# Mutations in a minibinder against a GIY-YIG nuclease family protein

The target was a GIY-YIG nuclease family protein from Pseudomonadota, possibly just one domain of it.

Target sequence: MYILKHGVKRNPERRWALPDRIFFGHGACAILAGAYLEHPPLEGFYAERILPAEDFSGNHIYVTDGVVAFDYHGYSGRDRLLEHHRKGWASRHPGWQCAIARVEFDLLDTAQLNQRKMLGPDQYLHDPVARACRFLQRVDHREAAARAFAIANGSKPAGAQSAAARLQGALR

Starting binder sequence: NSAYDELLLEIIYQIRYYINQQGGAENLSDELIEFTFDVIREVRQDSDDPKLWDLAEMLEQLLEQ

Backbone model:
Amino acid sequence: MYILKHGVKRNPERRWALPDRIFFGHGACAILAGAYLEHPPLEGFYAERILPAEDFSGNHIYVTDGVVAFDYHGYSGRDRLLEHHRKGWASRHPGWQCAIARVEFDLLDTAQLNQRKMLGPDQYLHDPVARACRFLQRVDHREAAARAFAIANGSKPAGAQSAAARLQGALR
Amino acid sequence: NSAYDELLLEIIYQIRYYINQQGGAENLSDELIEFTFDVIREVRQDSDDPKLWDLAEMLEQLLEQ
């Protein structure tokens, strides 16, 4: 869970300038899920919505096949995604609770999104659906989903050496 | 604590130190931002260590500043 600075959320240019994972993790999660479902890279996925109890923030939308989920973090176990979301919000907001519901509305329809206090695709500075499609094209969906599925079913991840090499490259 | 959790802890500390040396997350490369989110996802998927969970949450919050 994270909270953007107040001025960033209200300013369309600053919001658009956010890195992709922050952009889709804060306000555009529905658009990422909707783009996923328009041209599904994997079969059997559908959208679910995290619905905070009255007066709480922490709305979120992700796609899932019931075992793994996909959102701005990438693929992970569905139950782990929900556990982390609840822990993050409950740690900052005592009494935080939510319900999980299958999404039954058009995730890319502006009026439907506005009814649920989310921006629609034509309310962004530029085209967020095209941005979501480019983000999705960078993902190896079959490999990442298979890895998340294995972890969700009790396998341990291997390969700490690859993470170390990636860190060195990212630092230059 | 597994060996993988210890490695993730060391990586998180290195990223935090680097962010502090840069004066914040604003000028981090896209590659480092992507890697940092991948580390956060690894912690969330595989660790039950509440210390790692708290550190991953702190790291994500730093990226939003």
């Amino acid at each position: 869970m994270y909270i953007l600075k107040h001025g960033v959320k209200r300013n369309p240019e600053r919001r658009w300038a956010l890195p992709d994972r922050i952009f889709f993790g804060h306000g555009a999660c529905a658009i990422l899920a909707g783009a996923y479902l328009e041209h599904p890279p994997l079969e059997g996925f559908y959208a679910e919505r995290i619905l905070p109890a009255e007066d709480f923030s922490g709305n979120h939308i992700y796609v899932t096949d019931g075992v793994v989920a996909f959102d701005y973090h990438g693929y992970s176990g569905r139950d782990r995604l929900l556990e982390h979301h609840r822990k993050g919000w409950a740690s900052r907001h005592p009494g935080w609770q939510c319900a999980i519901a299958r999404v039954e509305f058009d995730l890319l329809d502006t009026a439907q999104l506005n009814q649920r206090k989310m921006l629609g695709p034509d309310q962004y500075l530029h085209d967020p659906v095209a941005r979501a499609c480019r983000f999705l094209q960078r993902v190896d969906h079959r490999e990442a989903a298979a890895r998340a599925f294995a972890i969700a079913n009790g396998s341990k991840p291997a390969g700490a050496q690859s993470a170390a090499a990636r860190l060195q490259g990212a630092l230059r | 604590n597994s060996a993988y959790d210890e490695l993730l802890l060391e990586i998180i500390y290195q990223i935090r130190y680097y962010i502090n040396q840069q004066g914040g997350a604003e000028n981090l490369s896209d590659e480092l931002i992507e890697f940092t989110f991948d580390v956060i996802r690894e912690v969330r998927q595989d660790s039950d260590d509440p210390k790692l969970w708290d550190l991953a949450e702190m790291l994500e919050q730093l990226l939003e500043q």

All structures here were computer models, and effects on binding were predicted by scoring their interfaces rather than measured.

## Serine 29 to alanine

The first variant changed the binder's serine 29, a loop residue that grazed target Ala170, to alanine. It was inferior by the score, so the starting design remained the template, the best design so far on which each variant was built. Ala29 had no lasting contact with the target. So little was lost at the interface that the hydroxyl may have mattered more to the loop itself.

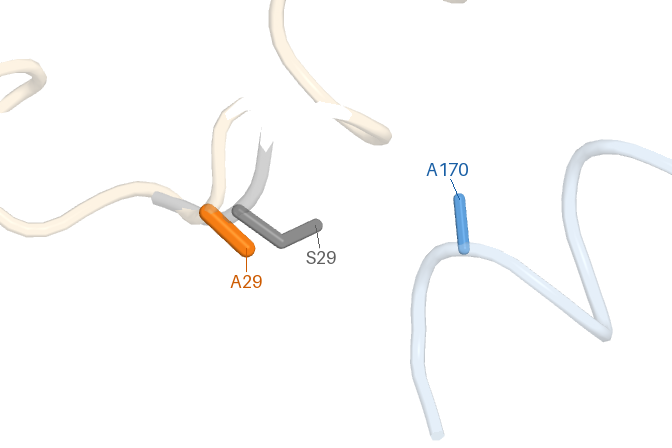
Serine 29 to alanine near target Ala170, with the old side chain in gray, the new one in orange and the target in blue. Each close-up shows one of several predicted models, with close polar atoms joined by dashes; only those that persist from model to model count as bonds in the text.

## Glutamine 45 to leucine

In helix 2, Gln45 hydrogen-bonded to the backbone of target Tyr75 and packed against Ser76 and Ile151. Leucine here was expected to hurt badly and was dropped. It kept the packing and a backbone hydrogen bond to target Arg80, but could not bond to Tyr75, suggesting that the polar amide mattered.

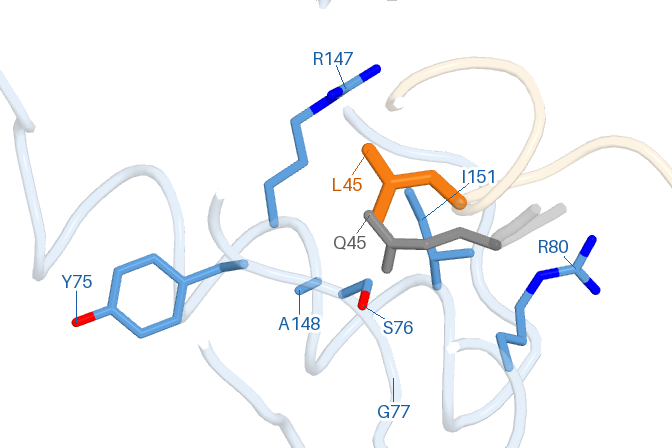
Glutamine 45 to leucine among target Tyr75, Ser76, Arg80 and Ile151.

## Glutamine 61 to glutamate

Gln61, in helix 3, rested against target Tyr2. Glutamate in its place was superior by the score, and this variant became the template. Glu61 traded that packing for a salt bridge with target Arg92, while binder Ile15 gained contact with target Leu167. The likely benefit was adding a complementary charge with almost no change in size.

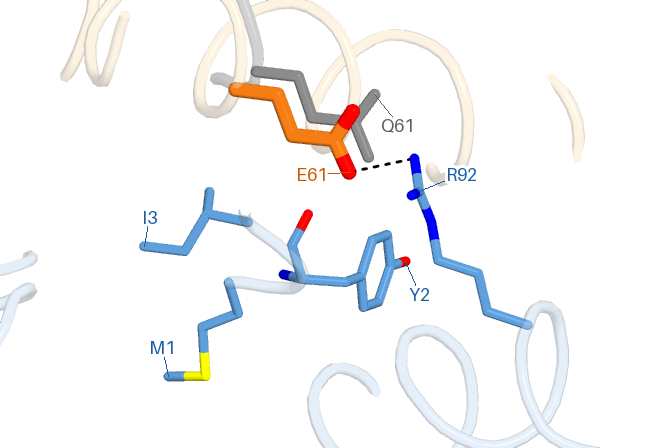
Glutamine 61 to glutamate near target Tyr2 and Arg92.

## Glutamate 10 to tyrosine

Glu10, in helix 1, had no persistent partner on the target. Its mutation to tyrosine was expected to hurt, and the template stood. The ring found no partner either, while binder Ile15 lost target Leu167 and binder Glu64 lost target Ile22. Any effect was presumably indirect.

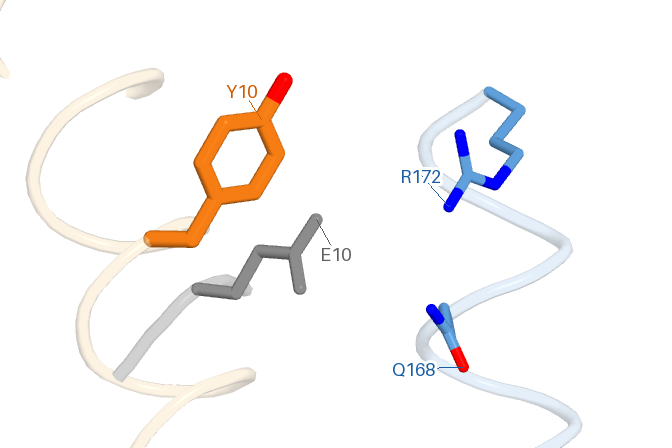
Glutamate 10 to tyrosine, with target Gln168 and Arg172.

## Glutamate 42 to proline

Glu42 formed a salt bridge from helix 2 to target Arg147. With proline there, the variant was far inferior by the score and was discarded. The model could no longer place the binder reliably. Proline removes both the charge and the backbone NH that a helix needs, so it probably disturbed the helix carrying much of the interface.

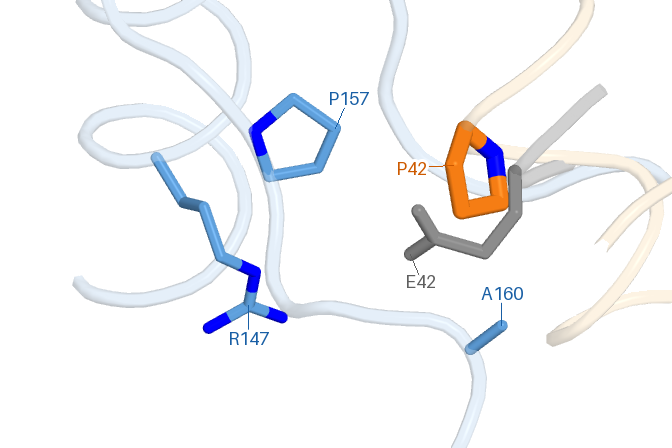
Glutamate 42 to proline, with target Arg147, Pro157 and Ala160.

## Glutamate 26 to glutamine and proline 50 to aspartate

This variant paired glutamate 26 to glutamine, in a loop, with proline 50 to aspartate, in helix 3. Neither original residue touched the target consistently. Together the mutations were expected to help, and both entered the template.

The binder shifted on the target. Gln26 still had no regular contact, but Asp50 formed a salt bridge with target Arg80 and a hydrogen bond with His84, despite lying near the like-charged Glu83. Binder Asp38 paired with target Arg21 as Glu34 let go of it, and binder Ile40 met target His73. The Asp50 contacts offered a plausible explanation, but neither mutation was tested alone, so the credit could not be assigned.

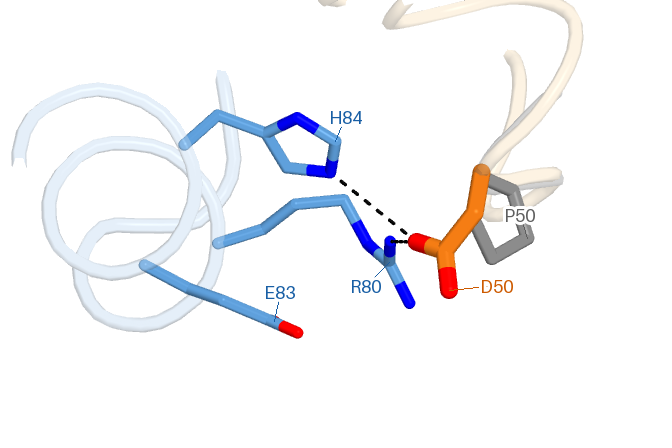
Proline 50 to aspartate near target Arg80, Glu83 and His84, with the old binder superimposed on the new pose.

## Glutamate 64 to valine

Near the end of helix 3, Glu64 only brushed target Leu4. By the score, valine was superior, and it was carried forward. Val64 packed against both Leu4 and Ile22 of the target, a hydrophobic patch that probably suited a compact nonpolar side chain better than a carboxylate. Binder Glu57 also gained a hydrogen bond to target His84.

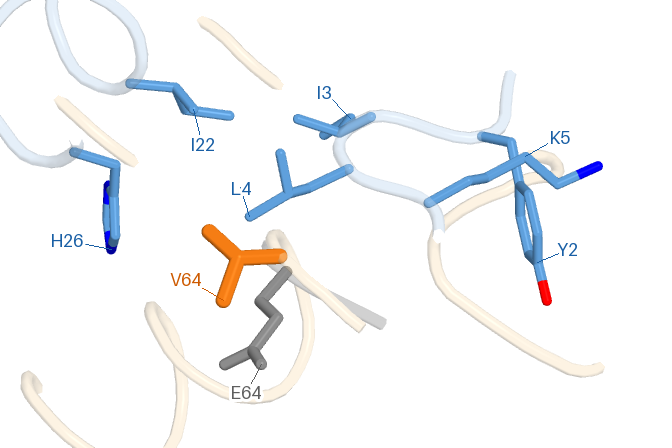
Glutamate 64 to valine beside target Leu4 and Ile22.

## Glutamate 57 to lysine

Glu57, in helix 3, packed and hydrogen-bonded with target His84 and formed a salt bridge with Arg92. Reversing its charge with lysine was expected to hurt greatly, so glutamate stayed. Lys57 gave up both partners for packing on target Gly88 and a hydrogen bond to Ser91. These were apparently poor substitutes, and the positive charge near Arg92 may have added repulsion.

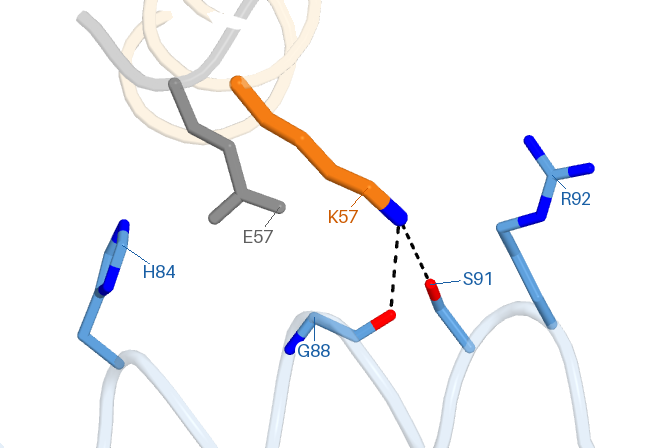
Glutamate 57 to lysine among target His84, Gly88, Ser91 and Arg92.

## Aspartate 46 to threonine

In the current template, Asp46 of helix 2 made a salt bridge with target Arg147. The threonine variant came out much inferior by the score and was set aside. Thr46 only skimmed target Arg147 and Ile151, and binder Glu42 lost the salt bridge it had by now made with target Arg166. Binder Gln45 picked up a hydrogen bond to Arg147, but this seemingly could not replace the charge pairing.

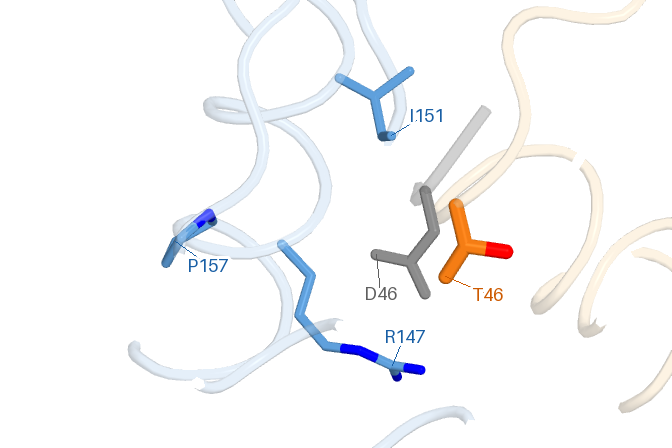
Aspartate 46 to threonine near target Arg147 and Ile151.

## Aspartate 49 to glutamate

Asp49 lay in the loop between helices 2 and 3, without a stable target contact. Lengthening it to glutamate was expected to do considerable harm, and the template was kept. Glu49 had no partner either, but the binder moved, and its Phe35, Glu42 and Gln45 lost target Ala170, Arg166 and Ala144, respectively. Aspartate often stabilizes turns and helix starts, so it may have been holding the helices in position.

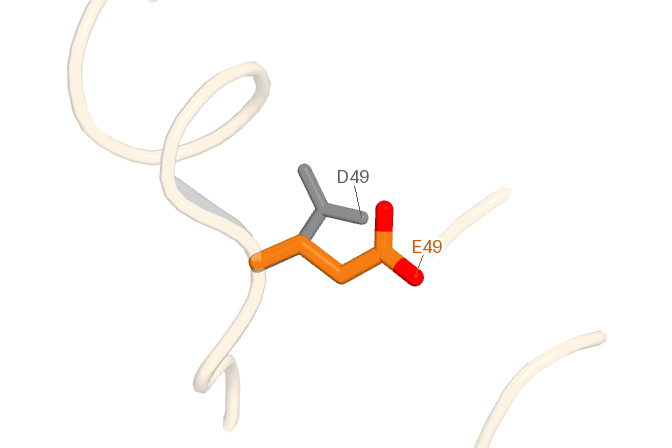
Aspartate 49 to glutamate, with the old binder superimposed on the new pose and no target residue near enough to draw.

## Glutamine 45 to glutamate

By this stage Gln45 packed against target Ala144 and Arg147. The variant with glutamate was markedly inferior by the score and was not kept. Glu45 instead lay against target Ser76 and hydrogen-bonded to the Gly77 backbone, while binder Phe35, Ile40 and Glu42 lost contacts. Since leucine had also fared poorly, the position seemed to prefer a neutral amide, which can both donate and accept hydrogen bonds.

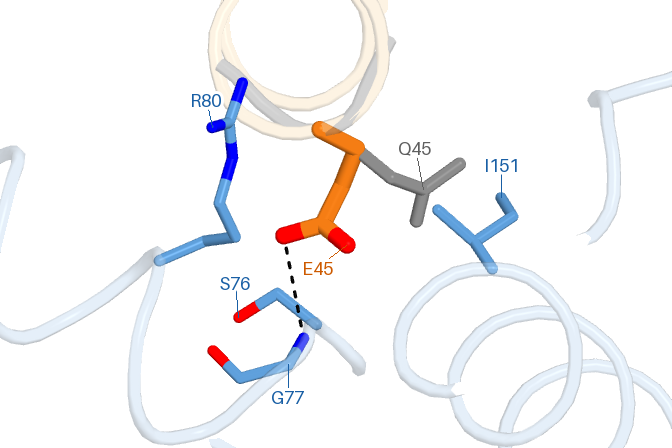
Glutamine 45 to glutamate near target Ser76, Gly77 and Arg80, with the old binder superimposed on the new pose.

## Glutamate 31 to serine and glutamate 57 to isoleucine

Here glutamate 31 to serine, in helix 2, accompanied glutamate 57 to isoleucine. Glu31 had no sustained contact, whereas Glu57 engaged target His84 and Arg92. The pair was expected to hurt, and neither was retained. Ser31 just reached target Ala170, and Ile57 packed on target His84, Lys87 and Gly88 without the hydrogen bond or salt bridge. Losing those would fit the lysine result, although a contribution from Ser31 could not be excluded.

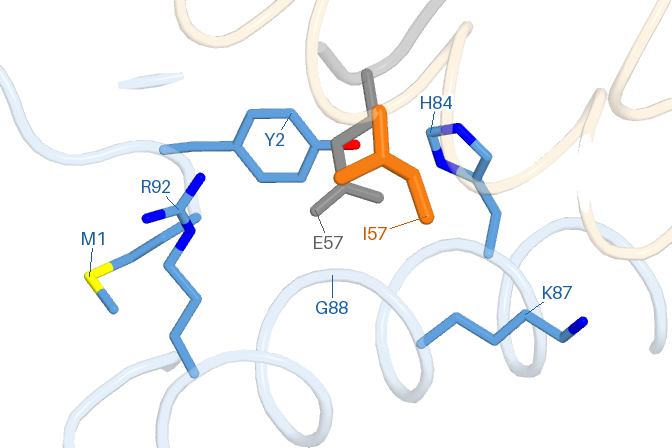
Glutamate 57 to isoleucine among target His84, Lys87, Gly88 and Arg92.

## Glutamate 34 to aspartate

Glu34, in helix 2, had a backbone hydrogen bond with target Arg21. Shortening it to aspartate gave a variant that was inferior by the score, leaving the template unchanged. Asp34 did form salt bridges with target Arg21 and Arg138, but binder Phe35, Glu42 and Gln45 lost contacts further along the helix. The local gain may have come at the expense of the wider fit.

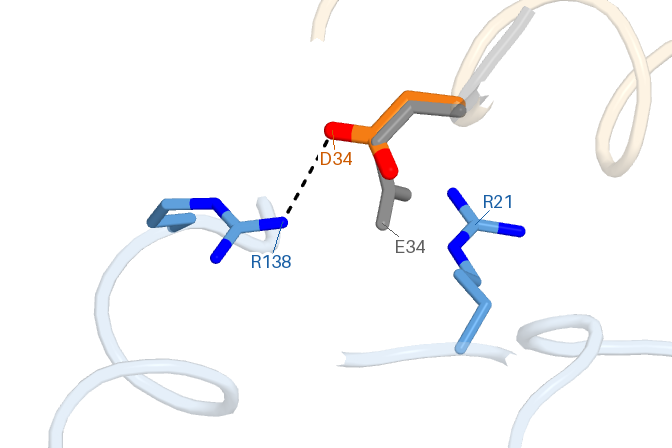
Glutamate 34 to aspartate near target Arg21 and Arg138, with the old binder superimposed on the new pose.

## Alanine 25 to methionine

The binder's loop residue Ala25 made glancing contact with target Met1. Methionine was expected to hurt and was not adopted. Despite its length, it found no lasting partner, and binder Asp48 stopped packing on target Arg80. These small changes did not clearly explain the result.

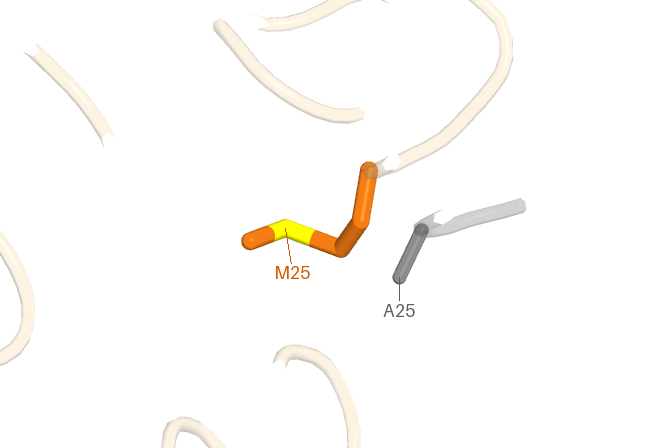
Alanine 25 to methionine, with no target residue near enough to draw.

## Leucine 63 to glutamate

Leu63, in helix 3, lightly touched target Ile3. The score put the glutamate variant down as far inferior, so leucine remained. Glu63 packed against Ile3, setting a charge beside a hydrophobic side chain, while binder Phe37 and Glu60 lost their packing on target His73 and Tyr72, respectively. Leucine may also have supported the binder's own core.

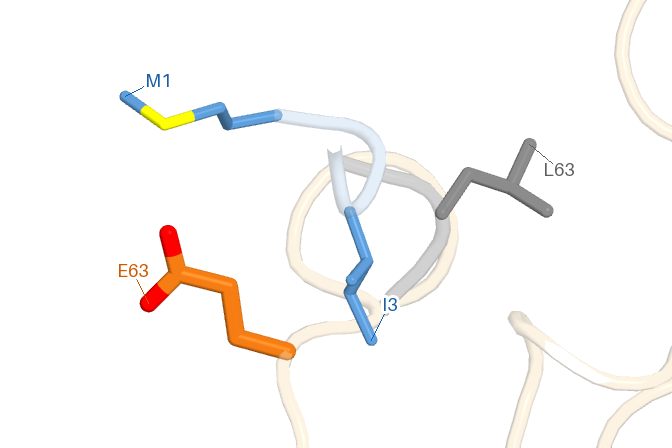
Leucine 63 to glutamate beside target Met1 and Ile3.

## Phenylalanine 37 to histidine

From helix 2, Phe37 packed against target Arg21, Ile22 and His73. Exchanging it for histidine was expected to hurt severely, and the variant was dropped. His37 contacted only Arg21, through packing and a backbone hydrogen bond, and binder Arg41 also lost His73. The smaller, more polar ring probably could not fill the site as phenylalanine had.

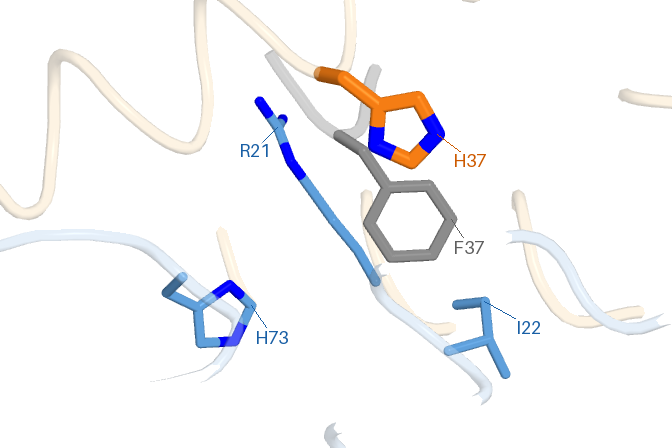
Phenylalanine 37 to histidine among target Arg21, Ile22 and His73.

## Glutamate 60 to threonine

Glu60, in helix 3, hydrogen-bonded to target Tyr72 and His73 and packed on Tyr72. Threonine was inferior by the score and was not taken up. Thr60 bonded to and packed on His73 but lost Tyr72, and binder Glu57 lost its hydrogen bond to target His84. Threonine was likely too short to bridge both rings.

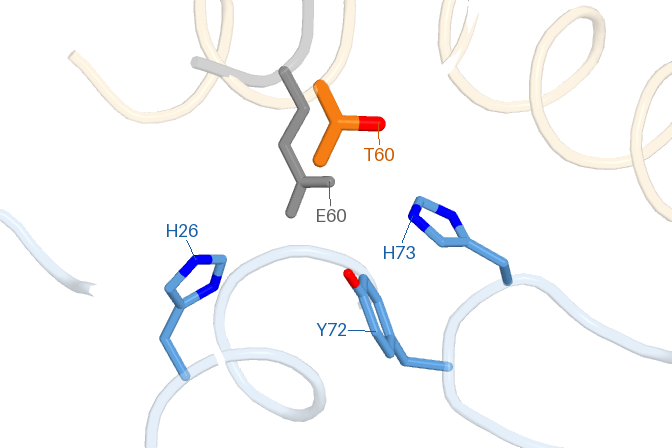
Glutamate 60 to threonine near target Tyr72 and His73.

## The final design

The best design was the template reached with valine 64, combining Gln26, Asp50, Glu61 and Val64. It was far superior to the start by the score, and its interface was predicted with confidence. In its model, Gln26 packed on target Met1 and Tyr2 and made a backbone hydrogen bond with Met1, contacts not seen when it was introduced.

Final binder sequence: NSAYDELLLEIIYQIRYYINQQGGAQNLSDELIEFTFDVIREVRQDSDDDKLWDLAEMLEELLVQ

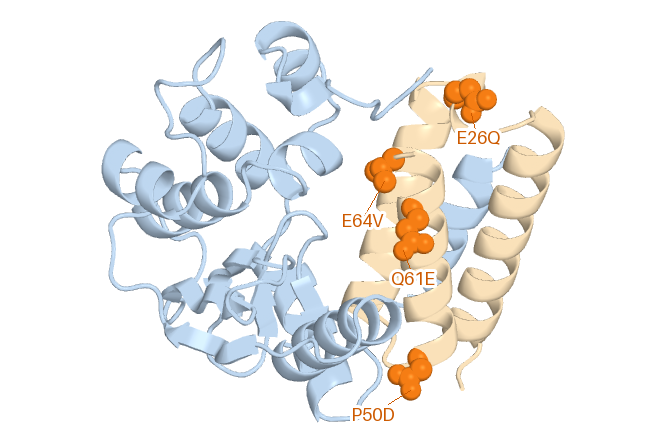
The final complex, with the target in pale blue, the binder in pale orange and side chains differing from the start as orange spheres.

## What the predictions favored for this target

The predictions favored acidic side chains on helices 2 and 3 facing the target's basic residues. Binder Asp38, Glu42 and Asp46 paired with target Arg21, Arg166 and Arg147, while binder Asp50, Asp54, Glu57 and Glu61 met target Arg80, Lys87 and, for the last two, Arg92. Binder position 60 suited a glutamate long enough to reach target Tyr72 and His73, and position 45 a neutral glutamine.

Nonpolar packing complemented these charges. Binder Phe37 lay against target Arg21, Ile22 and His73, and Val64 against target Leu4 and Ile22. Though never varied, binder Trp53 covered target Ser76, Arg80, Leu81 and His84, and binder Ile11 and Phe35 met target Leu167.

The results argued against proline within helix 2, removing the acids at 46 or 57, polar replacements at 37 or 63, and larger residues at 10, 25 or 49. New contacts alone, even salt bridges, did not ensure better predicted binding when existing ones were lost along the way.